# Exploring an antibody interface with a nucleotidyltransferase domain protein

The target, a polymerase beta nucleotidyltransferase domain-containing protein from Burkholderiales: MRKTSGVADVLTTALTPLEKQIAVAFIFGSVAQGRESATSDIDVMLIGSLGFDDAVRHLWPLQPSLSREINPQVFSCEQFAARVDEPFFRDVLGKPKLFLIGGNDELAELVGGEP

The starting antibody Fv: VH: EVQLVQSGAEVKKPGESLKISCKGSGYSSTSHLVGWVRQMPGKGLEWMGYILPDDSLTRYSEKFKVQVTISADKSISTAYLQWSSLKASDTAMYYCARPDEETKYTPAFAVWGQGTLVTVSS VL: DIVMTQTPLSLSVTPGQPASISCRSSQSLRSSSSNSRLHWYLQKPGQSPQLLIYEVSYRYSGVPDRFSGSGSGTDFTLKISRVEAEDVGVYYCMQYLHMTYTFGQGTKVEIK

A model of the two together, with the target as the first chain:
């Protein structure tokens, strides 16, 4: 069993109460690229109608049990779409992602892609 | 426009309790985080903690975790910073701060209160 | 804990000349690009802090374009292209990582 699969399952479960407010959620960074150590931070993109406060409420409690720090990036769908050409977003979009809610089709719809 | 108005200056003795307030106006429903920042005389800024007012969920700097209590009453858009027993070393300026619409996802402190000077002396 | 170290701690500048302030974090702010969670504040004498730059390089609304930010990873820079008298004060970087905040110790900017 891959460590990234176990982390993804934990995060997906914690985000279930927010499912209707999240259009797309995914892990990115070193964990998604398979370059993680046992203590690597977990970078999470959350796109939808949720607020930053929601992300903290549901993700903060996971850090002690995972022995890992979590770094959420929260955006509305409109904000994400407006910023996709910025260097950070291009980097994230061009690298491996571990989807928690939604997938590549839903992400493509956010950035104005055709299905 | 979001504004933060803090309660007035306090002069206290060691061992006394104190609760200071930070009231928001012009509030945007898209950001709820309110942070507290200490500045000791002649020193830099120190983040103390923040609160998510909707469910009173708090996070503290490890330095301040047992020294203060952060609370809120969202019905009056007010956050609080409280000491059960003040020490002379608590003498400082205390600021509240929060994100605004532009910074709500970052979240940077875009809006700052005017500060509350707390003086604790024998 | 993450430590944010600013250099220099004090800077004396002739009006109209450029200034540069560095901020270094004790660990990476989780970005391979310039869009890390690093913010810059100015506290003018006798005033509350004010936000200048958020997410490394974005000027907050109303901030003059003589202020700019750059950096990534552990190293970040605030630049003032032409220092004016109103720019006097203490400049702080602040990181947001692991859902918590840390300020740098501050850089005092004076006019000579």
């Amino acid at each position: 069993m891959r460590k990234t699969s176990g982390v993804a399952d934990v995060l997906t479960t914690a985000l279930t109460p927010l499912e209707k407010q999240i259009a797309v959620a995914f892990i990115f960074g070193s964990v998604a690229q398979g370059r993680e150590s046992a203590t690597s931070d977990i970078d999470v993109m959350l796109i939808g109608s949720l607020g930053f406060d929601d992300a903290v409420r549901h993700l903060w409690p996971l850090q002690p049990s995972l022995s890992r720090e979590i770094n959420p990036q929260v955006f509305s769908c409109e904000q994400f779409a407006a910023r996709v050409d910025e260097p950070f977003f291009r980097d994230v979009l061009g690298k491996p992602k571990l989807f928690l809610i939604g997938g590549n089709d839903e992400l493509a719809e956010l950035v104005g892609g055709e299905p | 426009e979001v504004q933060l108005v803090q309660s007035g200056a306090e002069v206290k003795k060691p061992g006394e309790s104190l609760k200071i307030s930070c009231k928001g106006s012009g509030y945007s429903s898209t950001s709820h985080l309110v942070g507290w920042v200490r500045q000791m005389p002649g020193k830099g800024l120190e983040w103390m903690g923040y609160i998510l007012p909707d469910d009173s969920l708090t996070r503290y700097s490890e330095k301040f975790k047992v020294q203060v209590t952060i609370s809120a009453d969202k019905s009056i858009s007010t956050a609080y910073l409280q000491w059960s027993s003040l020490k002379a070393s608590d003498t400082a300026m205390y600021y509240c701060a929060r994100p605004d619409e532009e910074t709500k996802y970052t979240p940077a402190f875009a809006v700052w209160g005017q500060g509350t000077l707390v003086t604790v002396s024998s | 804990d993450i430590v944010m170290t600013q250099t220099p701690l004090s800077l004396s500048v002739t009006p109209g000349q450029p200034a540069s302030i560095s901020c270094r974090s004790s660990q990476s702010l989780r970005s391979s690009s310039s869009n890390s969670r690093l913010h810059w504040y100015l506290q003018k004498p006798g005033q509350s802090p004010q936000l200048l730059i958020y997410e490394v390089s974005y000027r907050y609304s109303g901030v003059p374009d003589r202020f700019s930010g750059s950096g990534s990873g552990t190293d970040f820079t605030l630049k003032i292209s032409r220092v004016e008298a109103e720019d006097v004060g203490v400049y702080y970087c602040m990181q947001y990582l692991h859902m918590t905040y840390t300020f740098g110790q501050g850089t005092k900017v004076e006019i000579k």

The site spans helical target residues, including Phe52, Arg57, Trp60 and Phe88, and strand residues such as Asp43, Val74 and Phe75. Binder residues are marked VH or VL, and numbering is sequential along each chain. All structures and binding outcomes here are computer predictions, not measurements. Each step alters the best design so far, called the incumbent.

## Step 1: VH Tyr105Arg

VH Tyr105, in CDR-H3, rests against target Val74, Phe75 and Gln79. Would swapping in arginine improve predicted binding?

Result: Yes, greatly, and the variant becomes the incumbent. Arginine lies along target Val74, Phe75 and Ser76 and hydrogen-bonds to the backbone of Ser49 and Leu50. Its long stem probably preserves the packing while its charged tip reaches backbone oxygens that tyrosine leaves unused.

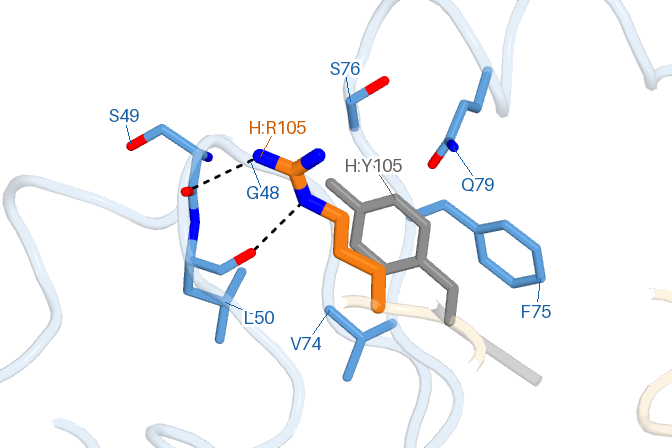
VH Tyr105Arg, with the old side chain gray, the new one orange, and target residues including Ser49, Leu50 and Phe75 blue. Each close-up shows one of several predicted models, with close polar atoms joined by dashes; the description keeps to bonds found in a majority of the models.

## Step 2: VL Ser33Asn

VL Ser33, in CDR-L1, touches target Phe28 and hydrogen-bonds to Asp43. Briefly: what does asparagine do to binding?

Result: No clear effect is predicted, so the incumbent stays. Asparagine touches target Phe28 and Phe88 but lacks the hydrogen bond, perhaps an even trade.

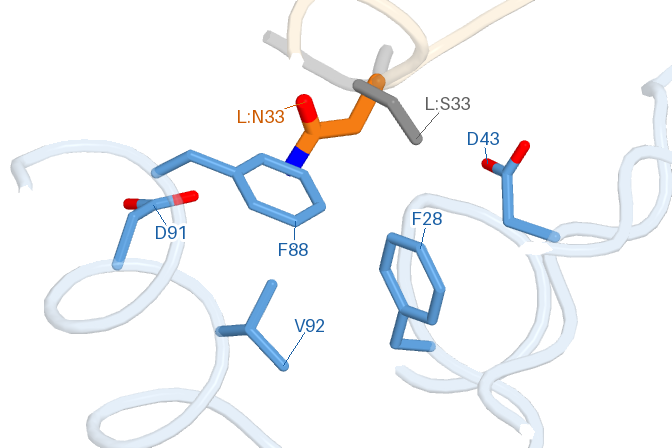
VL Ser33Asn near target Phe28, Asp43 and Phe88.

## Step 3: VL Ser33Asn/Asn35Leu

VL Ser33 meets target Phe28 and Asp43, while nearby VL Asn35 has no consistent partner. Statement: this pair of changes would impair recognition. True?

Result: Not true; predicted recognition improves, and both changes carry forward. VL Leu35 nestles against target Phe75, Phe88 and Phe89, while VL Asn33 touches Gly29 and hydrogen-bonds to Asp43. Since VL Ser33Asn alone makes little difference, the gain probably comes from leucine covering this aromatic patch.

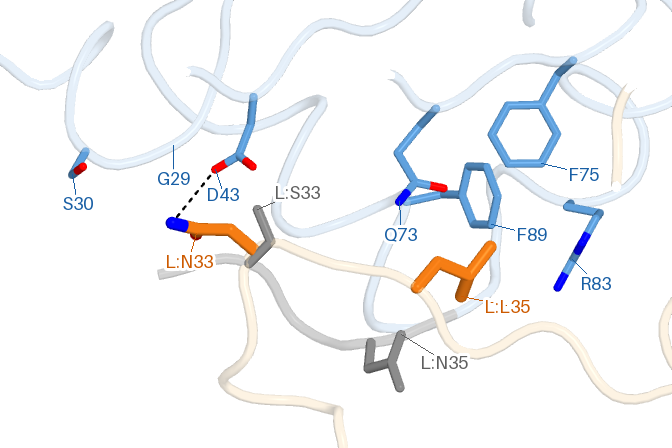
VL Ser33Asn/Asn35Leu with target Gly29, Asp43, Phe75 and Phe89.

## Step 4: VH Leu57Val / VL Leu35Met

VH Leu57, in CDR-H2, contacts target Val56 and Trp60, and VL Leu35 covers the aromatic patch. Would trading the incumbent for this variant improve predicted binding?

Result: No, it is a setback, and both leucines stay. Methionine still reaches the same phenylalanines, but the shorter valine loses touch with the target. The salt bridge from VH Arg59 to target Glu69 also disappears. Lost CDR-H2 contacts or methionine's flexibility could be responsible, and this step cannot separate them.

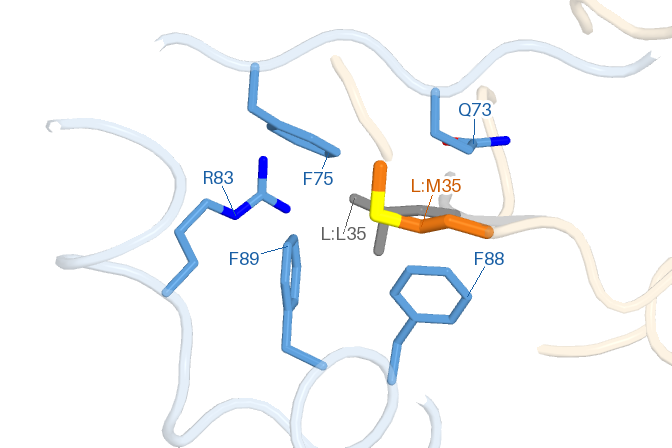
VL Leu35Met beside target Phe75, Phe88 and Phe89.

## Step 5: VH Asp55Val

VH Asp55, in CDR-H2, lies against target Arg57 and forms a salt bridge with it. Briefly: valine here, and binding?

Result: Predicted binding improves, giving a new incumbent. Valine only grazes target Arg57, although VH Leu52 now contacts that residue. An exposed salt bridge may be worth little because water competes for both charges, but the contacts do not fully explain the gain.

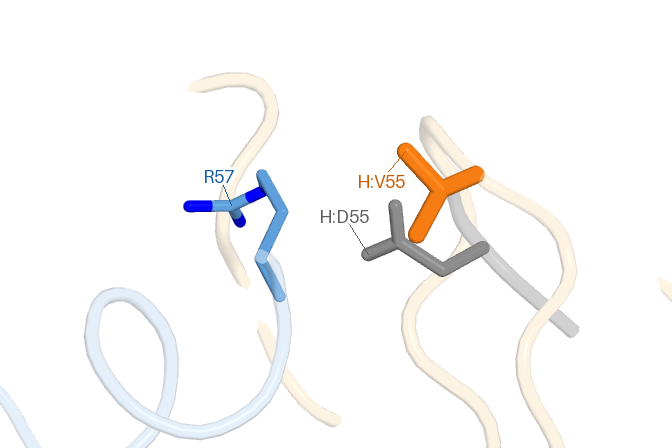
VH Asp55Val beside target Arg57.

## Step 6: VL Arg30Lys

VL Arg30, in CDR-L1, has no lasting target contact in the incumbent. Statement: lysine would impair recognition. True?

Result: Not true; modelled recognition holds steady, and arginine stays. Lysine also finds no partner, which probably explains the indifference.

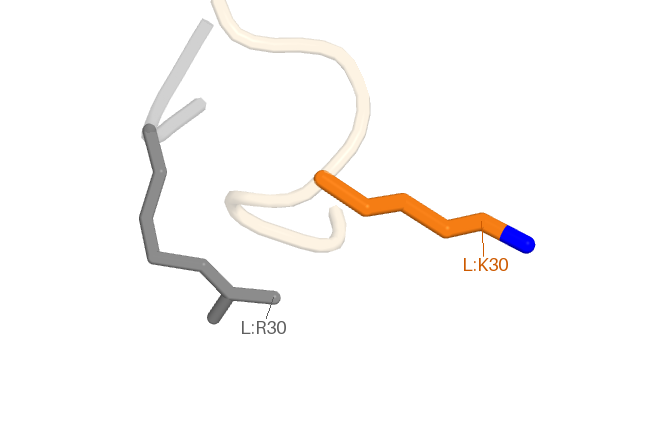
VL Arg30Lys, with the old binder overlaid on the new pose and no target residue close enough to draw.

## Step 7: VL Asn33Ser/Leu35Val

VL Asn33 now only brushes target Phe28 and Phe88, while VL Leu35 contacts Phe75, Phe88 and Phe89. Would these smaller side chains improve predicted binding?

Result: No, it weakens, and the incumbent stands. Serine makes only faint contacts, and valine keeps target Phe88 and Phe89 but loses Phe75. Valine is plausibly too short to span the patch, though its effect is not isolated.

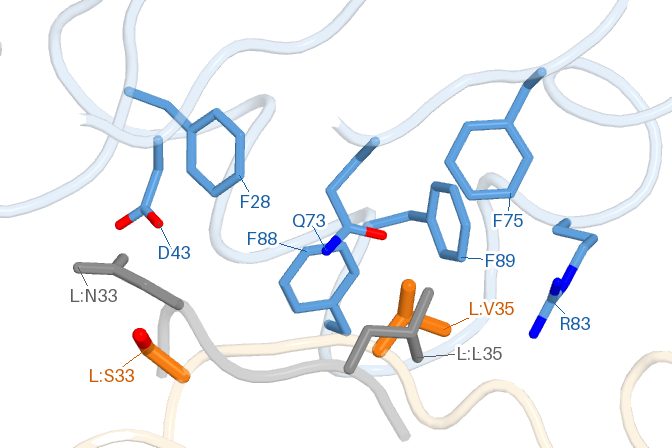
VL Asn33Ser/Leu35Val with target Phe28, Phe75, Phe88 and Phe89.

## Step 8: VH Arg105Tyr / VL Asn33Ser

VH Arg105 bonds to the backbone of target Ser49 and Leu50, and VL Asn33 skims Phe28 and Phe88. Briefly: how does restoring both starting residues affect binding?

Result: Predicted binding is greatly impaired, so neither change is kept. Serine rests on target Phe28 and Phe88. Tyrosine contacts Val74, Phe75 and Gln79 without the backbone bonds, and VH Arg59 loses its salt bridge. Together with step 1, this points to VH position 105 as the main cause.

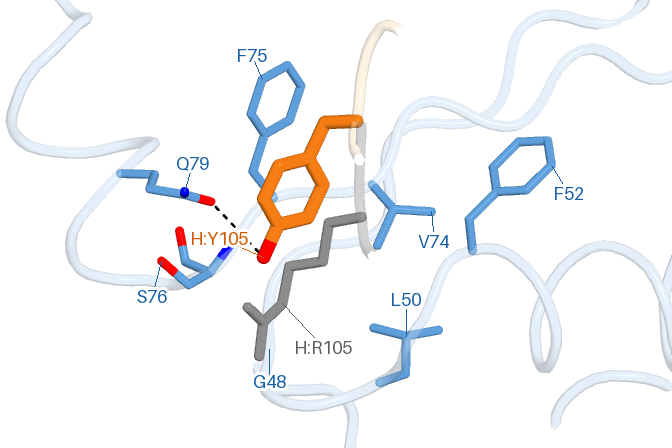
VH Arg105Tyr among target Leu50, Val74, Phe75 and Gln79.

## Step 9: VH Arg105Lys / VL Met99Gly

VH Arg105 reaches past target Val74, Phe75 and Ser76 to the Ser49 and Leu50 backbone. VL Met99, in CDR-L3, touches target Val56 and Trp60. Statement: these changes would impair recognition. True?

Result: Not true; computed recognition improves, and both join the incumbent. Lysine keeps arginine's contacts and adds a hydrogen bond to the backbone of target Gly48. Glycine gives up methionine's contacts, while neighbouring VL His98 now touches target Asn71. Lysine's compact tip may suit the target loop better, or glycine may let CDR-L3 settle, but neither can be credited alone.

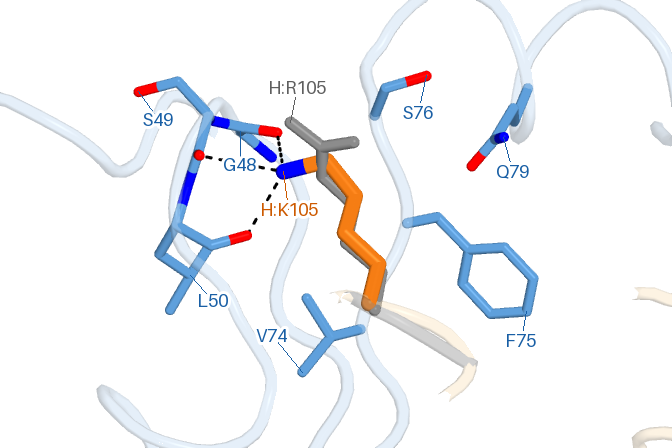
VH Arg105Lys with target Gly48, Ser49, Leu50 and Phe75.

## Step 10: VH Arg59Met

VH Arg59, in CDR-H2, leans on target Trp60 and forms a salt bridge with Glu69. Would switching to methionine improve predicted binding?

Result: No, it is a lateral move and is not adopted. Methionine keeps the target Trp60 contact without the salt bridge, suggesting that the charge pair adds little.

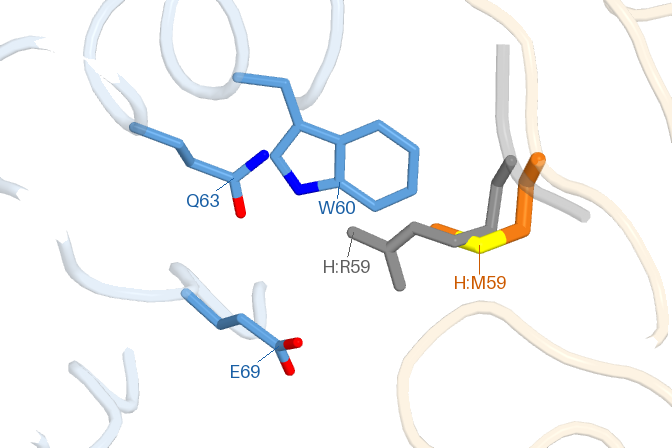
VH Arg59Met near target Trp60, Gln63 and Glu69.

## Step 11: VH Arg59Lys

VH Arg59 still engages target Trp60 and Glu69. Briefly: lysine here, and binding?

Result: Essentially no effect is predicted, and arginine remains. Lysine makes only glancing contact with both partners, so even close packing from this position seems dispensable.

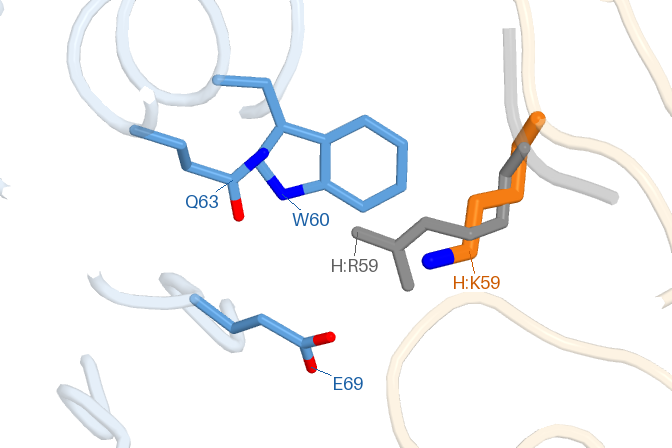
VH Arg59Lys near target Trp60, Gln63 and Glu69.

## Step 12: VL Asn33His

VL Asn33 lightly touches target Phe28, Phe88 and Asp91. Statement: histidine would impair recognition. True?

Result: Not true; predicted recognition is about level, and the incumbent holds. Histidine settles against target Gly29, apparently exchanging one marginal arrangement for another.

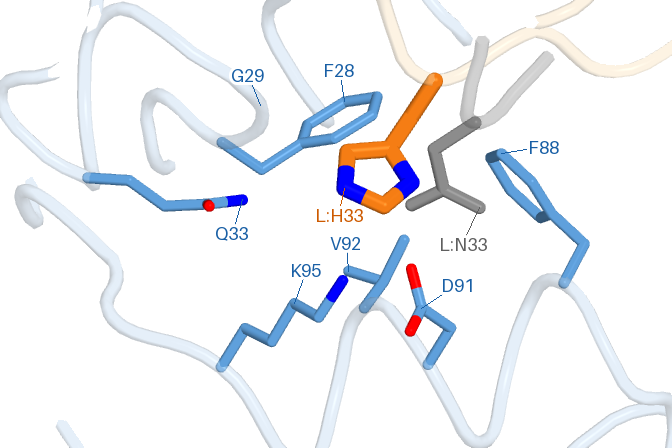
VL Asn33His with target Phe28, Gly29, Phe88 and Asp91.

## Step 13: VH Leu57Ile / VL Ser34Ala

VH Leu57 now sits against target Pro61, and VL Ser34, in CDR-L1, just reaches Phe88. Would adopting this pair improve predicted binding?

Result: No, it stays about the same, and neither is kept. Isoleucine contacts target Trp60 and Pro61, while alanine remains at the fringe of Phe88. Unlike valine in step 4, isoleucine retains leucine's bulk, which may be enough here.

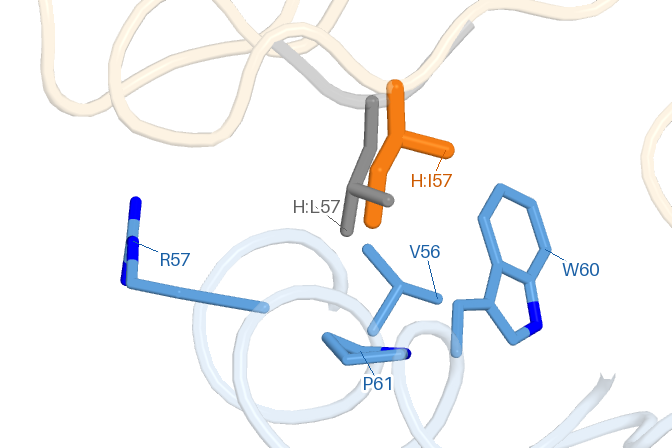
VH Leu57Ile beside target Trp60 and Pro61.

## Step 14: VH Val55Asp / VL Asn33Ser

VH Val55 now rests on target Arg57, and VL Asn33 brushes Phe28, Phe88 and Asp91. Briefly: what do these reversions do to binding?

Result: Little difference is predicted, so the incumbent stays. Aspartate regains its salt bridge to target Arg57 and serine its hydrogen bond to Asp43, but VH His32 loses a hydrogen bond to target Asp53, and VH Leu52 leaves Arg57. These shifts may cancel, or valine's advantage in step 5 may depend on its surroundings.

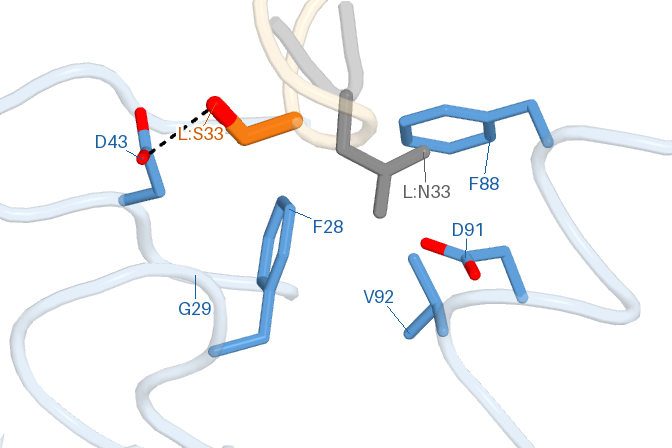
VL Asn33Ser near target Phe28, Asp43 and Asp91.

## The resulting design

The step 9 variant is the best overall, with far better predicted binding than the start. It carries VH Asp55Val/Tyr105Lys and VL Ser33Asn/Asn35Leu/Met99Gly.

Its sequence: VH: EVQLVQSGAEVKKPGESLKISCKGSGYSSTSHLVGWVRQMPGKGLEWMGYILPDVSLTRYSEKFKVQVTISADKSISTAYLQWSSLKASDTAMYYCARPDEETKKTPAFAVWGQGTLVTVSS VL: DIVMTQTPLSLSVTPGQPASISCRSSQSLRSSNSLSRLHWYLQKPGQSPQLLIYEVSYRYSGVPDRFSGSGSGTDFTLKISRVEAEDVGVYYCMQYLHGTYTFGQGTKVEIK

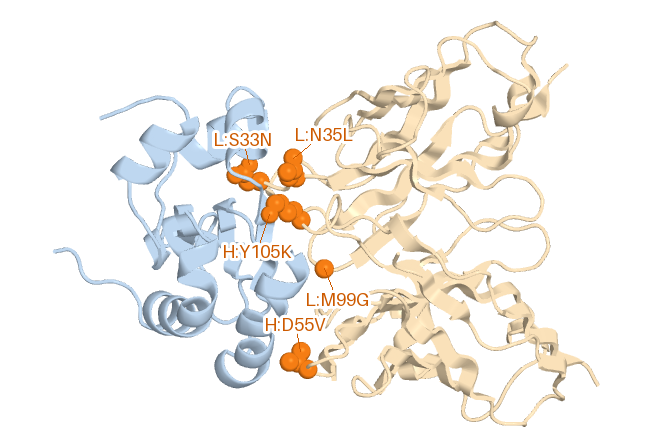
The final complex, with the target pale blue, the binder pale orange, and side chains that differ from the start as orange spheres.

## What this target wants

The predictions most strongly favor a long, positively charged hydrogen-bond donor at VH 105, lying along target Val74 to Ser76 and reaching the backbone around Ser49. They also favor leucine at VL 35, spanning target Phe75, Phe88 and Phe89. Around these, VH Pro107 and VL Tyr96 contact target Phe52, and VL Glu55 pairs with target Arg83, though these positions are untested.

More tentatively, the predictions favor valine at VH 55 and leucine or isoleucine at VH 57, and accept glycine at VL 99 alongside VH Lys105. VH 59, VL 30 and VL 33 tolerate the alternatives tried. The predictions argue against tyrosine at VH 105 and, from paired changes only, against valine at VH 57 and valine or methionine at VL 35.